How can a nanobody cover exposed aromatic rings while also satisfying the charges around them? That is the problem posed by this site on a bacterial polymerase nucleotidyl transferase domain-containing protein.

Target sequence: MTPLDQYSRIINDLCEKHKVKRLYAFGSVLTDKFSETSDIDFMVDFDSIDLQQYADNYFSLKFALEETLHRRVDLLEERALKNPFFKKAVEGQRRLIYGS

Starting nanobody: EVQLVESGGGLVQPGGSLRLSCAASGFTSGRSVESWVRQAPGKGLEWIGRIDDEGNTKYNPSLKSLVTISRDNSKNTLYLQMNSLRAEDTATYYCAKFVFYDDDDSGFYVDRYWGQGTTVTVSS

Co-folded model of the target and the binder:
């Protein structure tokens, strides 16, 4: 059970609204080290969308998640992962929140 | 690497106008979209608008009549013109830049850059 489970329905609705293909959680939110001051780390991959509209969806999703969860959200884009060691580490310790 | 530095913030009276700048250092070769966002004290972040690398703009409908986004490619600088400022426009203003590159496997990858913000205070 994660702190995110109580928000599952709202998070799913936001993902559908903002054309999210997959959303994962990772980092401290999945561990015993998560605290009231912790940021929440998400990783997002969007469906095929117009590149000009990519920024619109990114900001809308980030801001809505922060409002819903009442804390800062670090929204990492799966398509921005260039470091193969970091990418492998995150992929091994992430939890699917939305999508398939 | 790209760094974004906002400037032009300060104290302005209600009804006034202000132009913010976002100077980019460094060069990128991908397609790009540049955006302005703001955060009022004690509030969440609010999207203002964006401009793409062809000059096409889109704005938050609630702010559309008050703001204009432009860029000067020769100075690598993004601007936000704000008019008829009100107390509720008091905020820290940030610029952001997305750069998109072709990728054979995934179709594209993206770099995202943020500035550190410039503060605008609207007060009599």
């Amino acid at each position: 059970m994660t702190p995110l489970d109580q928000y599952s329905r709202i998070i799913n609705d936001l993902c559908e609204k903002h054309k999210v293909k997959r959303l994962y959680a990772f980092g401290s939110v999945l561990t015993d080290k998560f605290s009231e001051t912790s940021d929440i780390d998400f990783m997002v991959d969007f469906d095929s969308i117009d590149l000009q509209q990519y920024a619109d969806n990114y900001f809308s999703l980030k801001f809505a998640l922060e409002e819903t969860l009442h804390r800062r959200v670090d929204l990492l884009e799966e398509r921005a992962l260039k470091n193969p060691f970091f990418k492998k580490a995150v992929e091994g310790q992430r939890r699917l929140i939305y999508g398939s | 690497e790209v760094q974004l530095v906002e400037s032009g913030g300060g104290l302005v009276q209600p009804g006034g106008s202000l132009r913010l700048s976002c100077a980019a250092s460094g060069f990128t070769s991908g397609r790009s979209v540049e955006s302005w966002v703001r955060q009022a004290p004690g509030k969440g972040l609010e999207w203002i608008g964006r401009i793409d690398d062809e000059g096409n703009t889109k704005y938050n409908p609630s702010l559309k009549s008050l703001v204009t986004i432009s860029r000067d490619n020769s100075k690598n600088t993004l601007y936000l013109q704000m008019n008829s400022l009100r107390a509720e426009d008091t905020a820290t203003y940030y610029c952001a830049k997305f750069v998109f590159y072709d990728d054979d496997d995934s179709g594209f990858y993206v770099d995202r850059y943020w500035g550190q913000g410039t503060t605008v205070t609207v007060s009599s």

Numbering runs sequentially along each chain, not by an antibody scheme. The target's helices display Y54, Y58, F59 and F63 beside acidic D56, while a nearby strand and loop carry E77, R79 and K82. However believable they seem, all structures and binding effects here are computed, not measured. Each step alters the working design, the best so far, and is compared with it.

## Step 1

Q: What does N56T do in CDR2?

A: It ranks higher and is kept. Asparagine has no steady contact and threonine only grazes target Q52, so the contacts do not explain the gain.

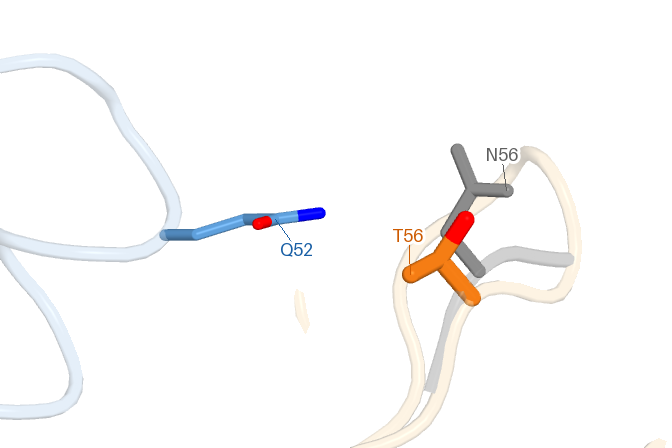
N56T beside target Q52, with the old side chain gray, the new one orange and the target blue. Here and below, any dashes link polar atoms that lie close in one sampled model; only those that persist from model to model count as bonds in the text.

## Step 2

Q: How does A96L/F108M fare in CDR3?

A: It ranks far worse. Methionine keeps the backbone hydrogen bond to target R79 but loses the ring's packing against target Y54 and R79. Leucine still meets target F59, while binder V33, S35 and V37 lose contacts, suggesting crowding. Either change could be responsible.

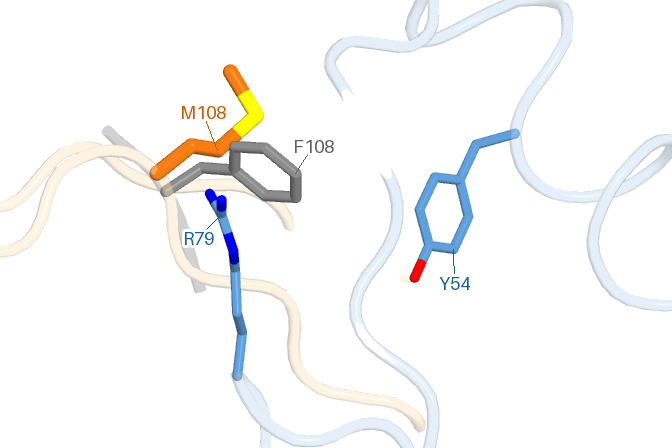
F108M with target Y54 and R79.

## Step 3

Q: What follows from V110K in CDR3?

A: The design comes out far behind in the prediction, with no reliable placement. Valine rests against target Y54 and pairs its backbone with that of target R79. A long, charged side chain probably fits poorly there.

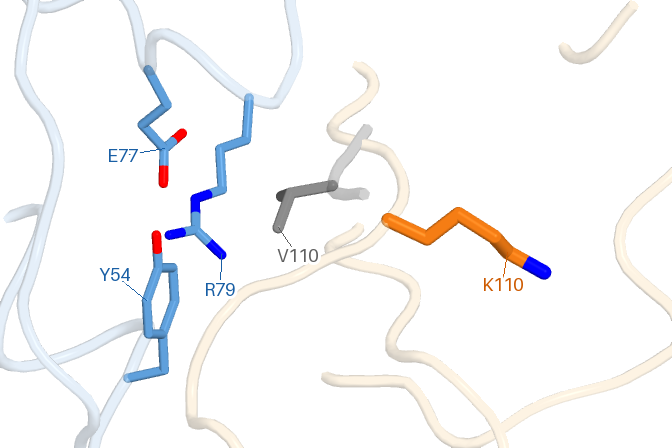
V110K near target Y54, E77 and R79.

## Step 4

Q: Where does V33W, in CDR1, rank?

A: Lower. Valine touches target Q52 and A55, whereas tryptophan trades A55 for L51. Binder D52 also loses its hydrogen bond to target Q52, so the large ring may disturb its neighbours.

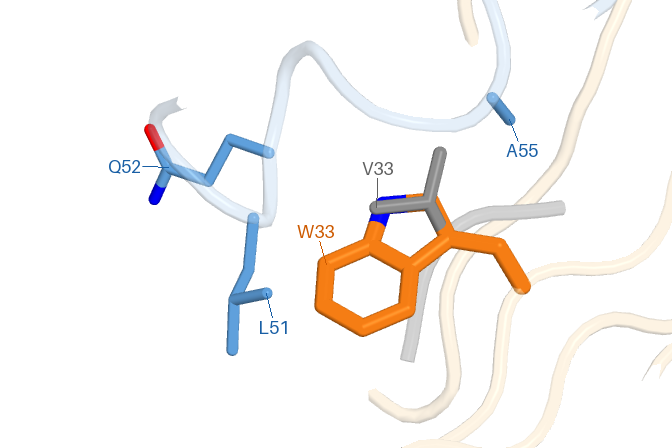
V33W with target L51, Q52 and A55.

## Step 5

Q: What about R31I/R50Y, spanning CDR1 and CDR2?

A: This is a far poorer predicted binder, and its pose is uncertain. Binder R31 lies against target L51, and R50 forms a salt bridge with target D56. Losing that charge pair is a plausible cause, though neither change is isolated.

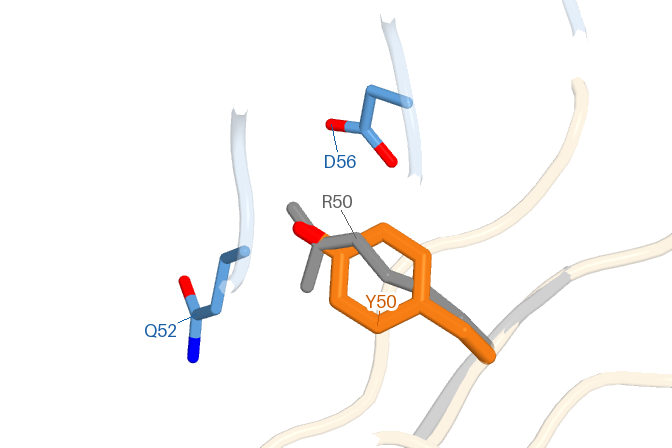
R50Y laid onto the earlier design's pose, beside target Q52 and D56.

## Step 6

Q: How does V33M compare in CDR1?

A: It is predicted to bind much more weakly. No trustworthy pose emerges, but compact, branched valine may suit the space by target Q52 and A55 better than either methionine or tryptophan.

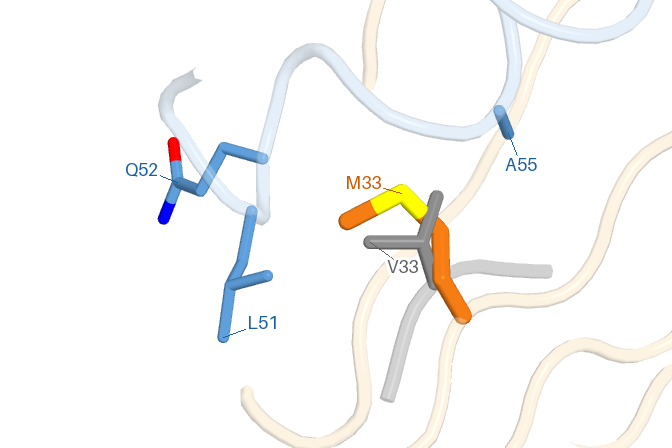
V33M near target L51, Q52 and A55.

## Step 7

Q: What happens with R50Y/D52Q in CDR2?

A: The pair ranks far lower. The new glutamine preserves a hydrogen bond to target Q52, but tyrosine gives up the salt bridge to target D56, and binder S35 and W47 leave target F59. Both R50Y variants suggest, without proving, that the positive charge matters.

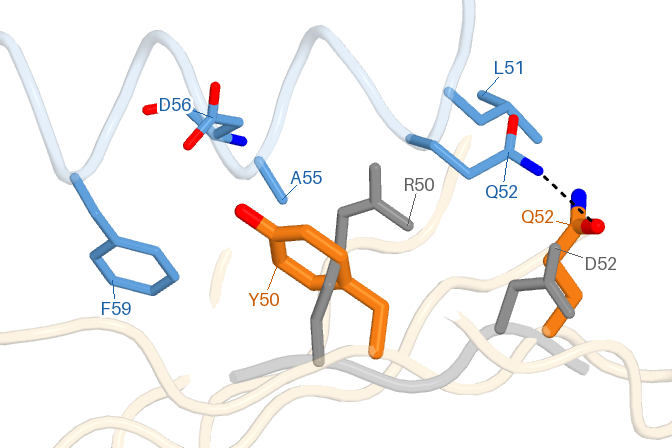
R50Y/D52Q with target Q52, D56 and F59.

## Step 8

Q: What is the effect of Y109L in CDR3?

A: It comes out ahead in the prediction and joins N56T in the working design. Tyrosine only brushes target R79, whereas leucine settles against it, perhaps fitting arginine's hydrocarbon stem more easily. Binder W114 also gains contact with target K62.

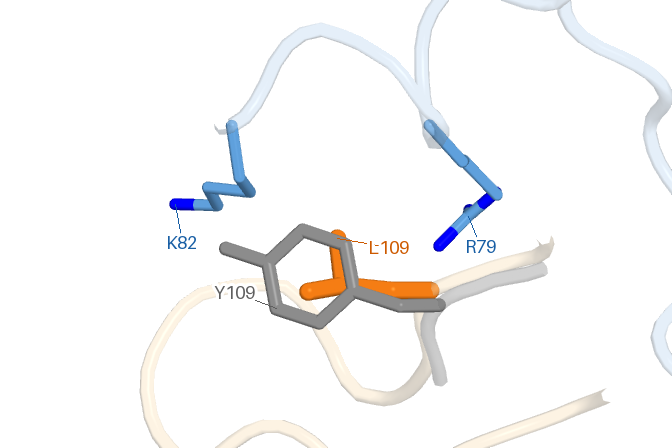
Y109L beside target R79 and K82.

## Step 9

Q: How does S106G/R112L turn out in CDR3?

A: It ranks worse. Glycine loses serine's backbone hydrogen bond to target R79. Leucine stays against target Y58 but gives up arginine's salt bridge to target E77 and hydrogen bonds to Y58 and the L75 backbone. This step alone cannot separate the two effects.

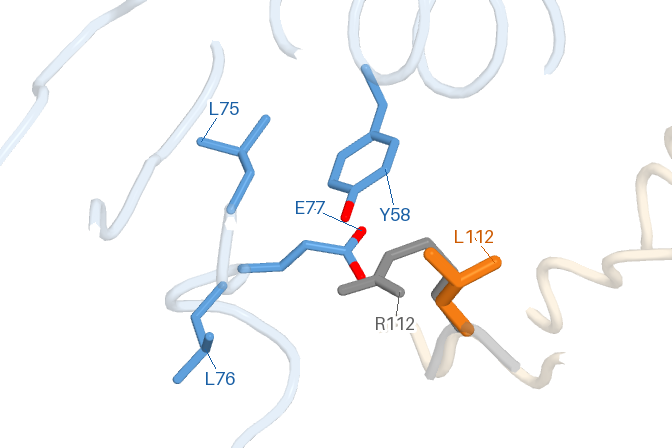
R112L with target Y58, L75, L76 and E77.

## Step 10

Q: And S106Y, in the same loop?

A: It ranks about the same and is not kept. The backbone hydrogen bond to target R79 survives, and a new hydrogen bond to target K87 brings no net gain, possibly because water competes for it.

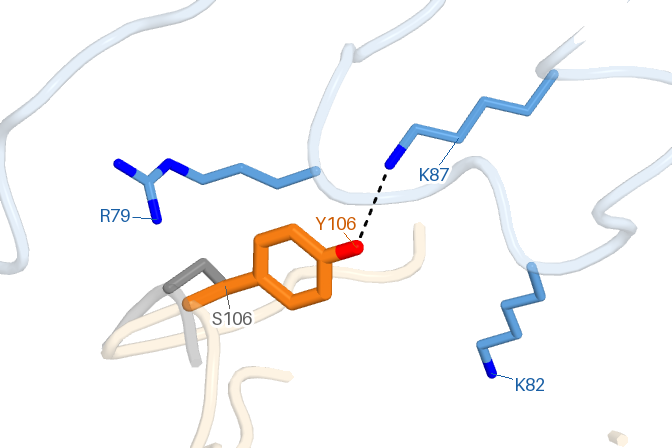
S106Y with target R79, K82 and K87.

## Step 11

Q: What comes of A96L/R112Y in CDR3?

A: A much poorer predicted binder, without a dependable pose. Leucine may overfill alanine's place against target F59, while tyrosine cannot reproduce arginine's salt bridge to target E77. Their separate costs are unknown.

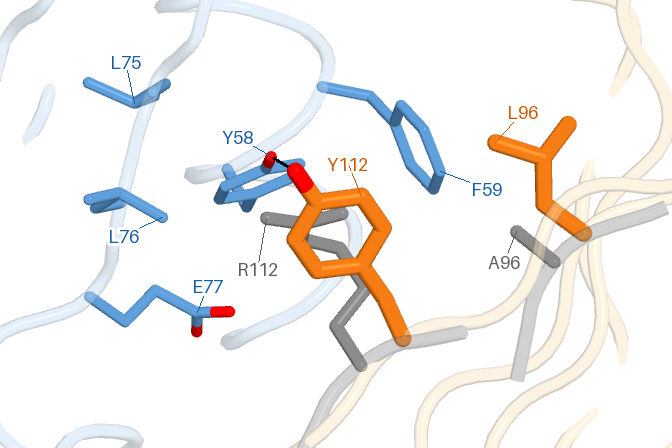
A96L/R112Y near target Y58, F59 and E77.

## Step 12

Q: How does the design respond to S35W in CDR1?

A: It falls far behind in the prediction. Serine touches target F59, and tryptophan reaches A55 and D56 as well. However, binder W47 loses target F59 and binder V33 loses target L51, so the added bulk seems to displace existing packing.

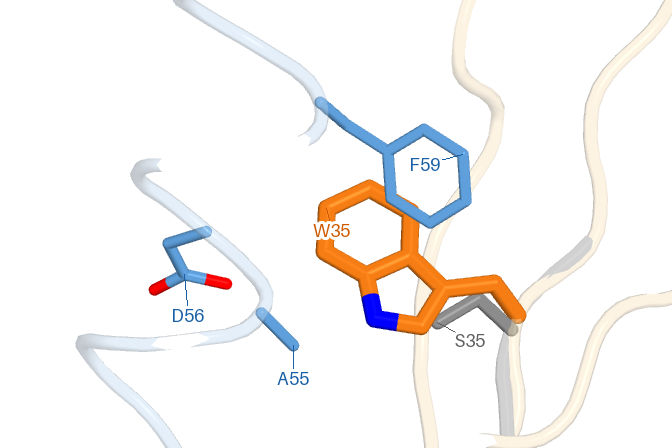
S35W with target A55, D56 and F59.

## Step 13

Q: Where does S32T/R112L, in CDR1 and CDR3, land?

A: It is predicted to bind more tightly, and both changes are kept. Neither residue at binder position 32 makes steady contact, and leucine again retains target Y58 while shedding arginine's polar bonds. The contacts leave the gain unexplained, but those bonds appear dispensable, which casts suspicion on S106G in step 9.

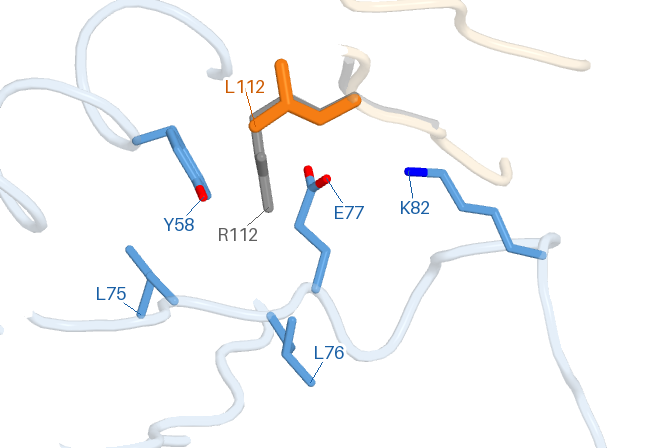
R112L with target Y58, L75, E77 and K82.

## Step 14

Q: What does D111Y do in CDR3?

A: It ranks lower. Tyrosine still lies against target K82 but loses aspartate's hydrogen bond to the target L81 backbone. Binder L109 loses its packing and V110 its backbone bond to target R79, suggesting that the ring shifts the loop.

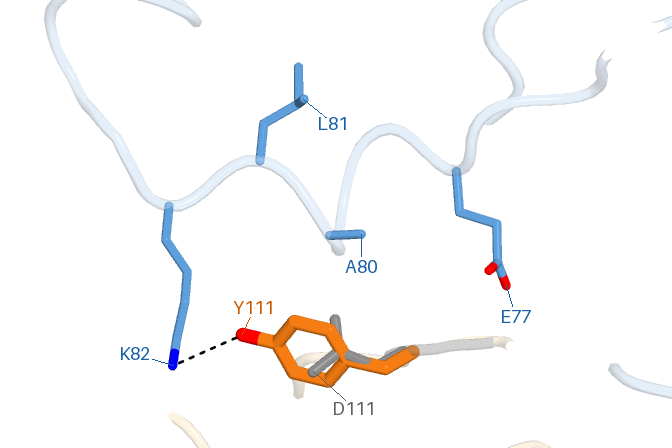
D111Y with target E77, A80, L81 and K82.

## Step 15

Q: How does A96I/F98I fare in CDR3?

A: It ranks far worse. Binder F98 spans target Y54, A55, Y58 and F59, and its replacement reaches neither tyrosine. Binder I96 still touches target F59, as alanine does. Lost aromatic packing, crowding at position 96, or both could account for the drop.

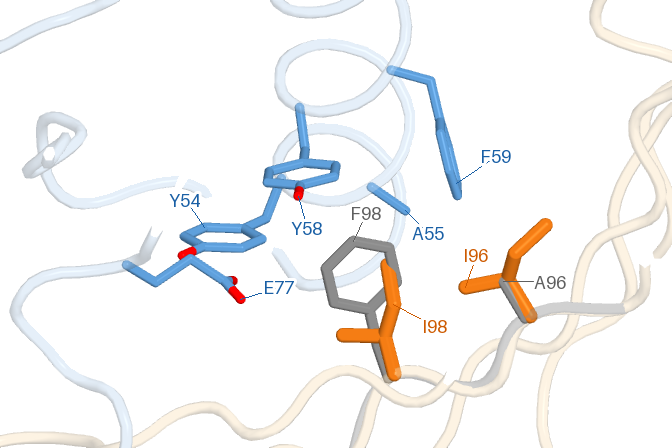
A96I/F98I with target Y54, A55, Y58 and F59.

## Step 16

Q: What about S106D/D111N, also in CDR3?

A: It comes out roughly level in the prediction, so the working design stands. Binder position 106 loses its backbone bond to target R79. N111 lacks the bond to target L81 and only skims E77, A80 and K82. These hydrogen bonds may contribute little, or the changes may compensate in unseen ways.

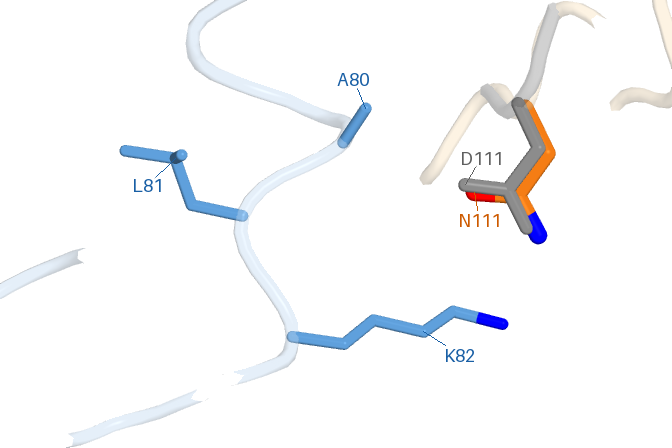
D111N beside target A80, L81 and K82.

## Step 17

Q: What follows from V33P in CDR1?

A: The design ranks far lower and cannot be placed with confidence. Valine now sits against target L51 and A55. Proline, though also small and nonpolar, restricts the backbone and may distort this segment.

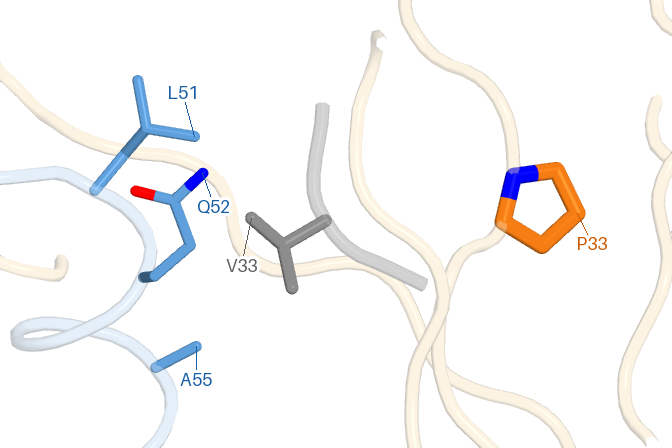
V33P laid onto the earlier design's pose, near target L51, Q52 and A55.

## Step 18

Q: How does F98M/S106G compare in CDR3?

A: It is predicted to bind far more weakly. Methionine reaches the same target residues as phenylalanine, but a flexible chain may pack less well among rings. Glycine again loses the bond to target R79. Since S106D/D111N tolerates that loss, any cost of glycine more likely comes from loosening the loop.

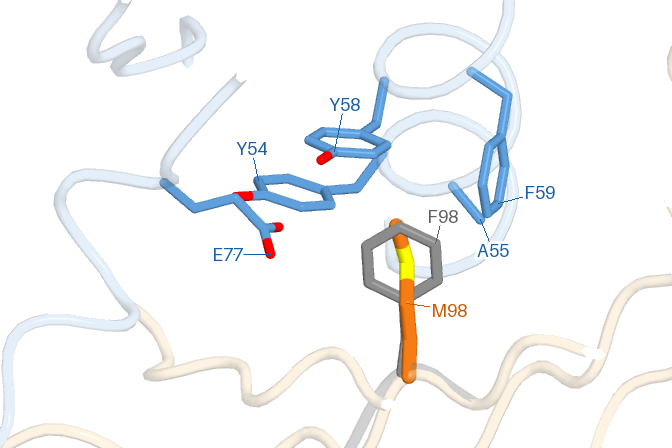
F98M with target Y54, A55, Y58 and F59.

## Step 19

Q: What is the result of F108K in CDR3?

A: It is a poorer predicted binder. The backbone hydrogen bond to target R79 remains, but packing against target Y54 and R79 disappears. The ring itself therefore seems useful, and lysine may also be repelled by the arginine.

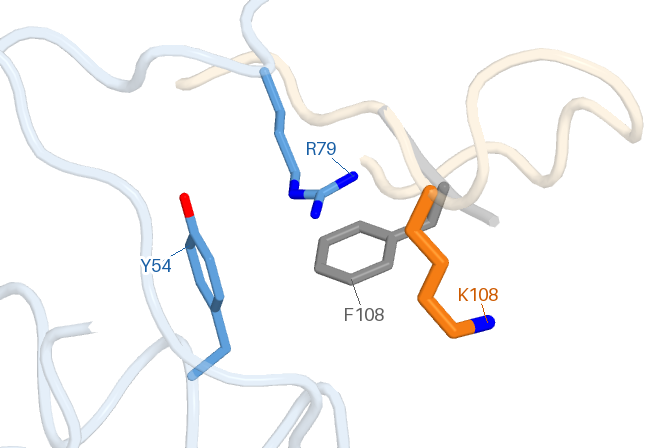
F108K with target Y54 and R79.

## The resulting design

The best design overall carries S32T/N56T/Y109L/R112L. It ranks far higher than the starting nanobody, and its interface is predicted with confidence.

Final sequence: EVQLVESGGGLVQPGGSLRLSCAASGFTSGRTVESWVRQAPGKGLEWIGRIDDEGTTKYNPSLKSLVTISRDNSKNTLYLQMNSLRAEDTATYYCAKFVFYDDDDSGFLVDLYWGQGTTVTVSS

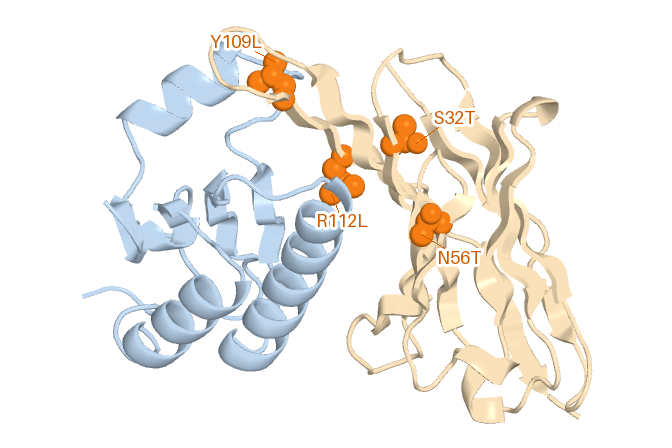
The final complex, with the target pale blue, the binder pale orange and the changed side chains as orange spheres.

## What this target wants

The predictions favor an aromatic core, with binder F98 against target Y54, Y58 and F59, and binder F108 against target Y54 and R79. The binder's framework residues V37, L45, W47 and W114 cover target F59 and F63, though none is varied here. Nearby, compact side chains are preferred at binder V33 and S35, and probably at A96.

At the edges, the favored design keeps positive R50 and K58 beside target D56. Its CDR3 follows target R79 through backbone hydrogen bonds, with nonpolar L109, V110 and L112 supplying packing. Binder position 106 tolerates some variety.

The predictions argue against bulk at binder positions 33, 35 and 111, proline at 33, and lysine at 108 or 110. Larger residues at 96, nonaromatic ones at 98, tyrosine at 50 and glycine at 106 also look unfavorable, although that evidence comes only from paired changes.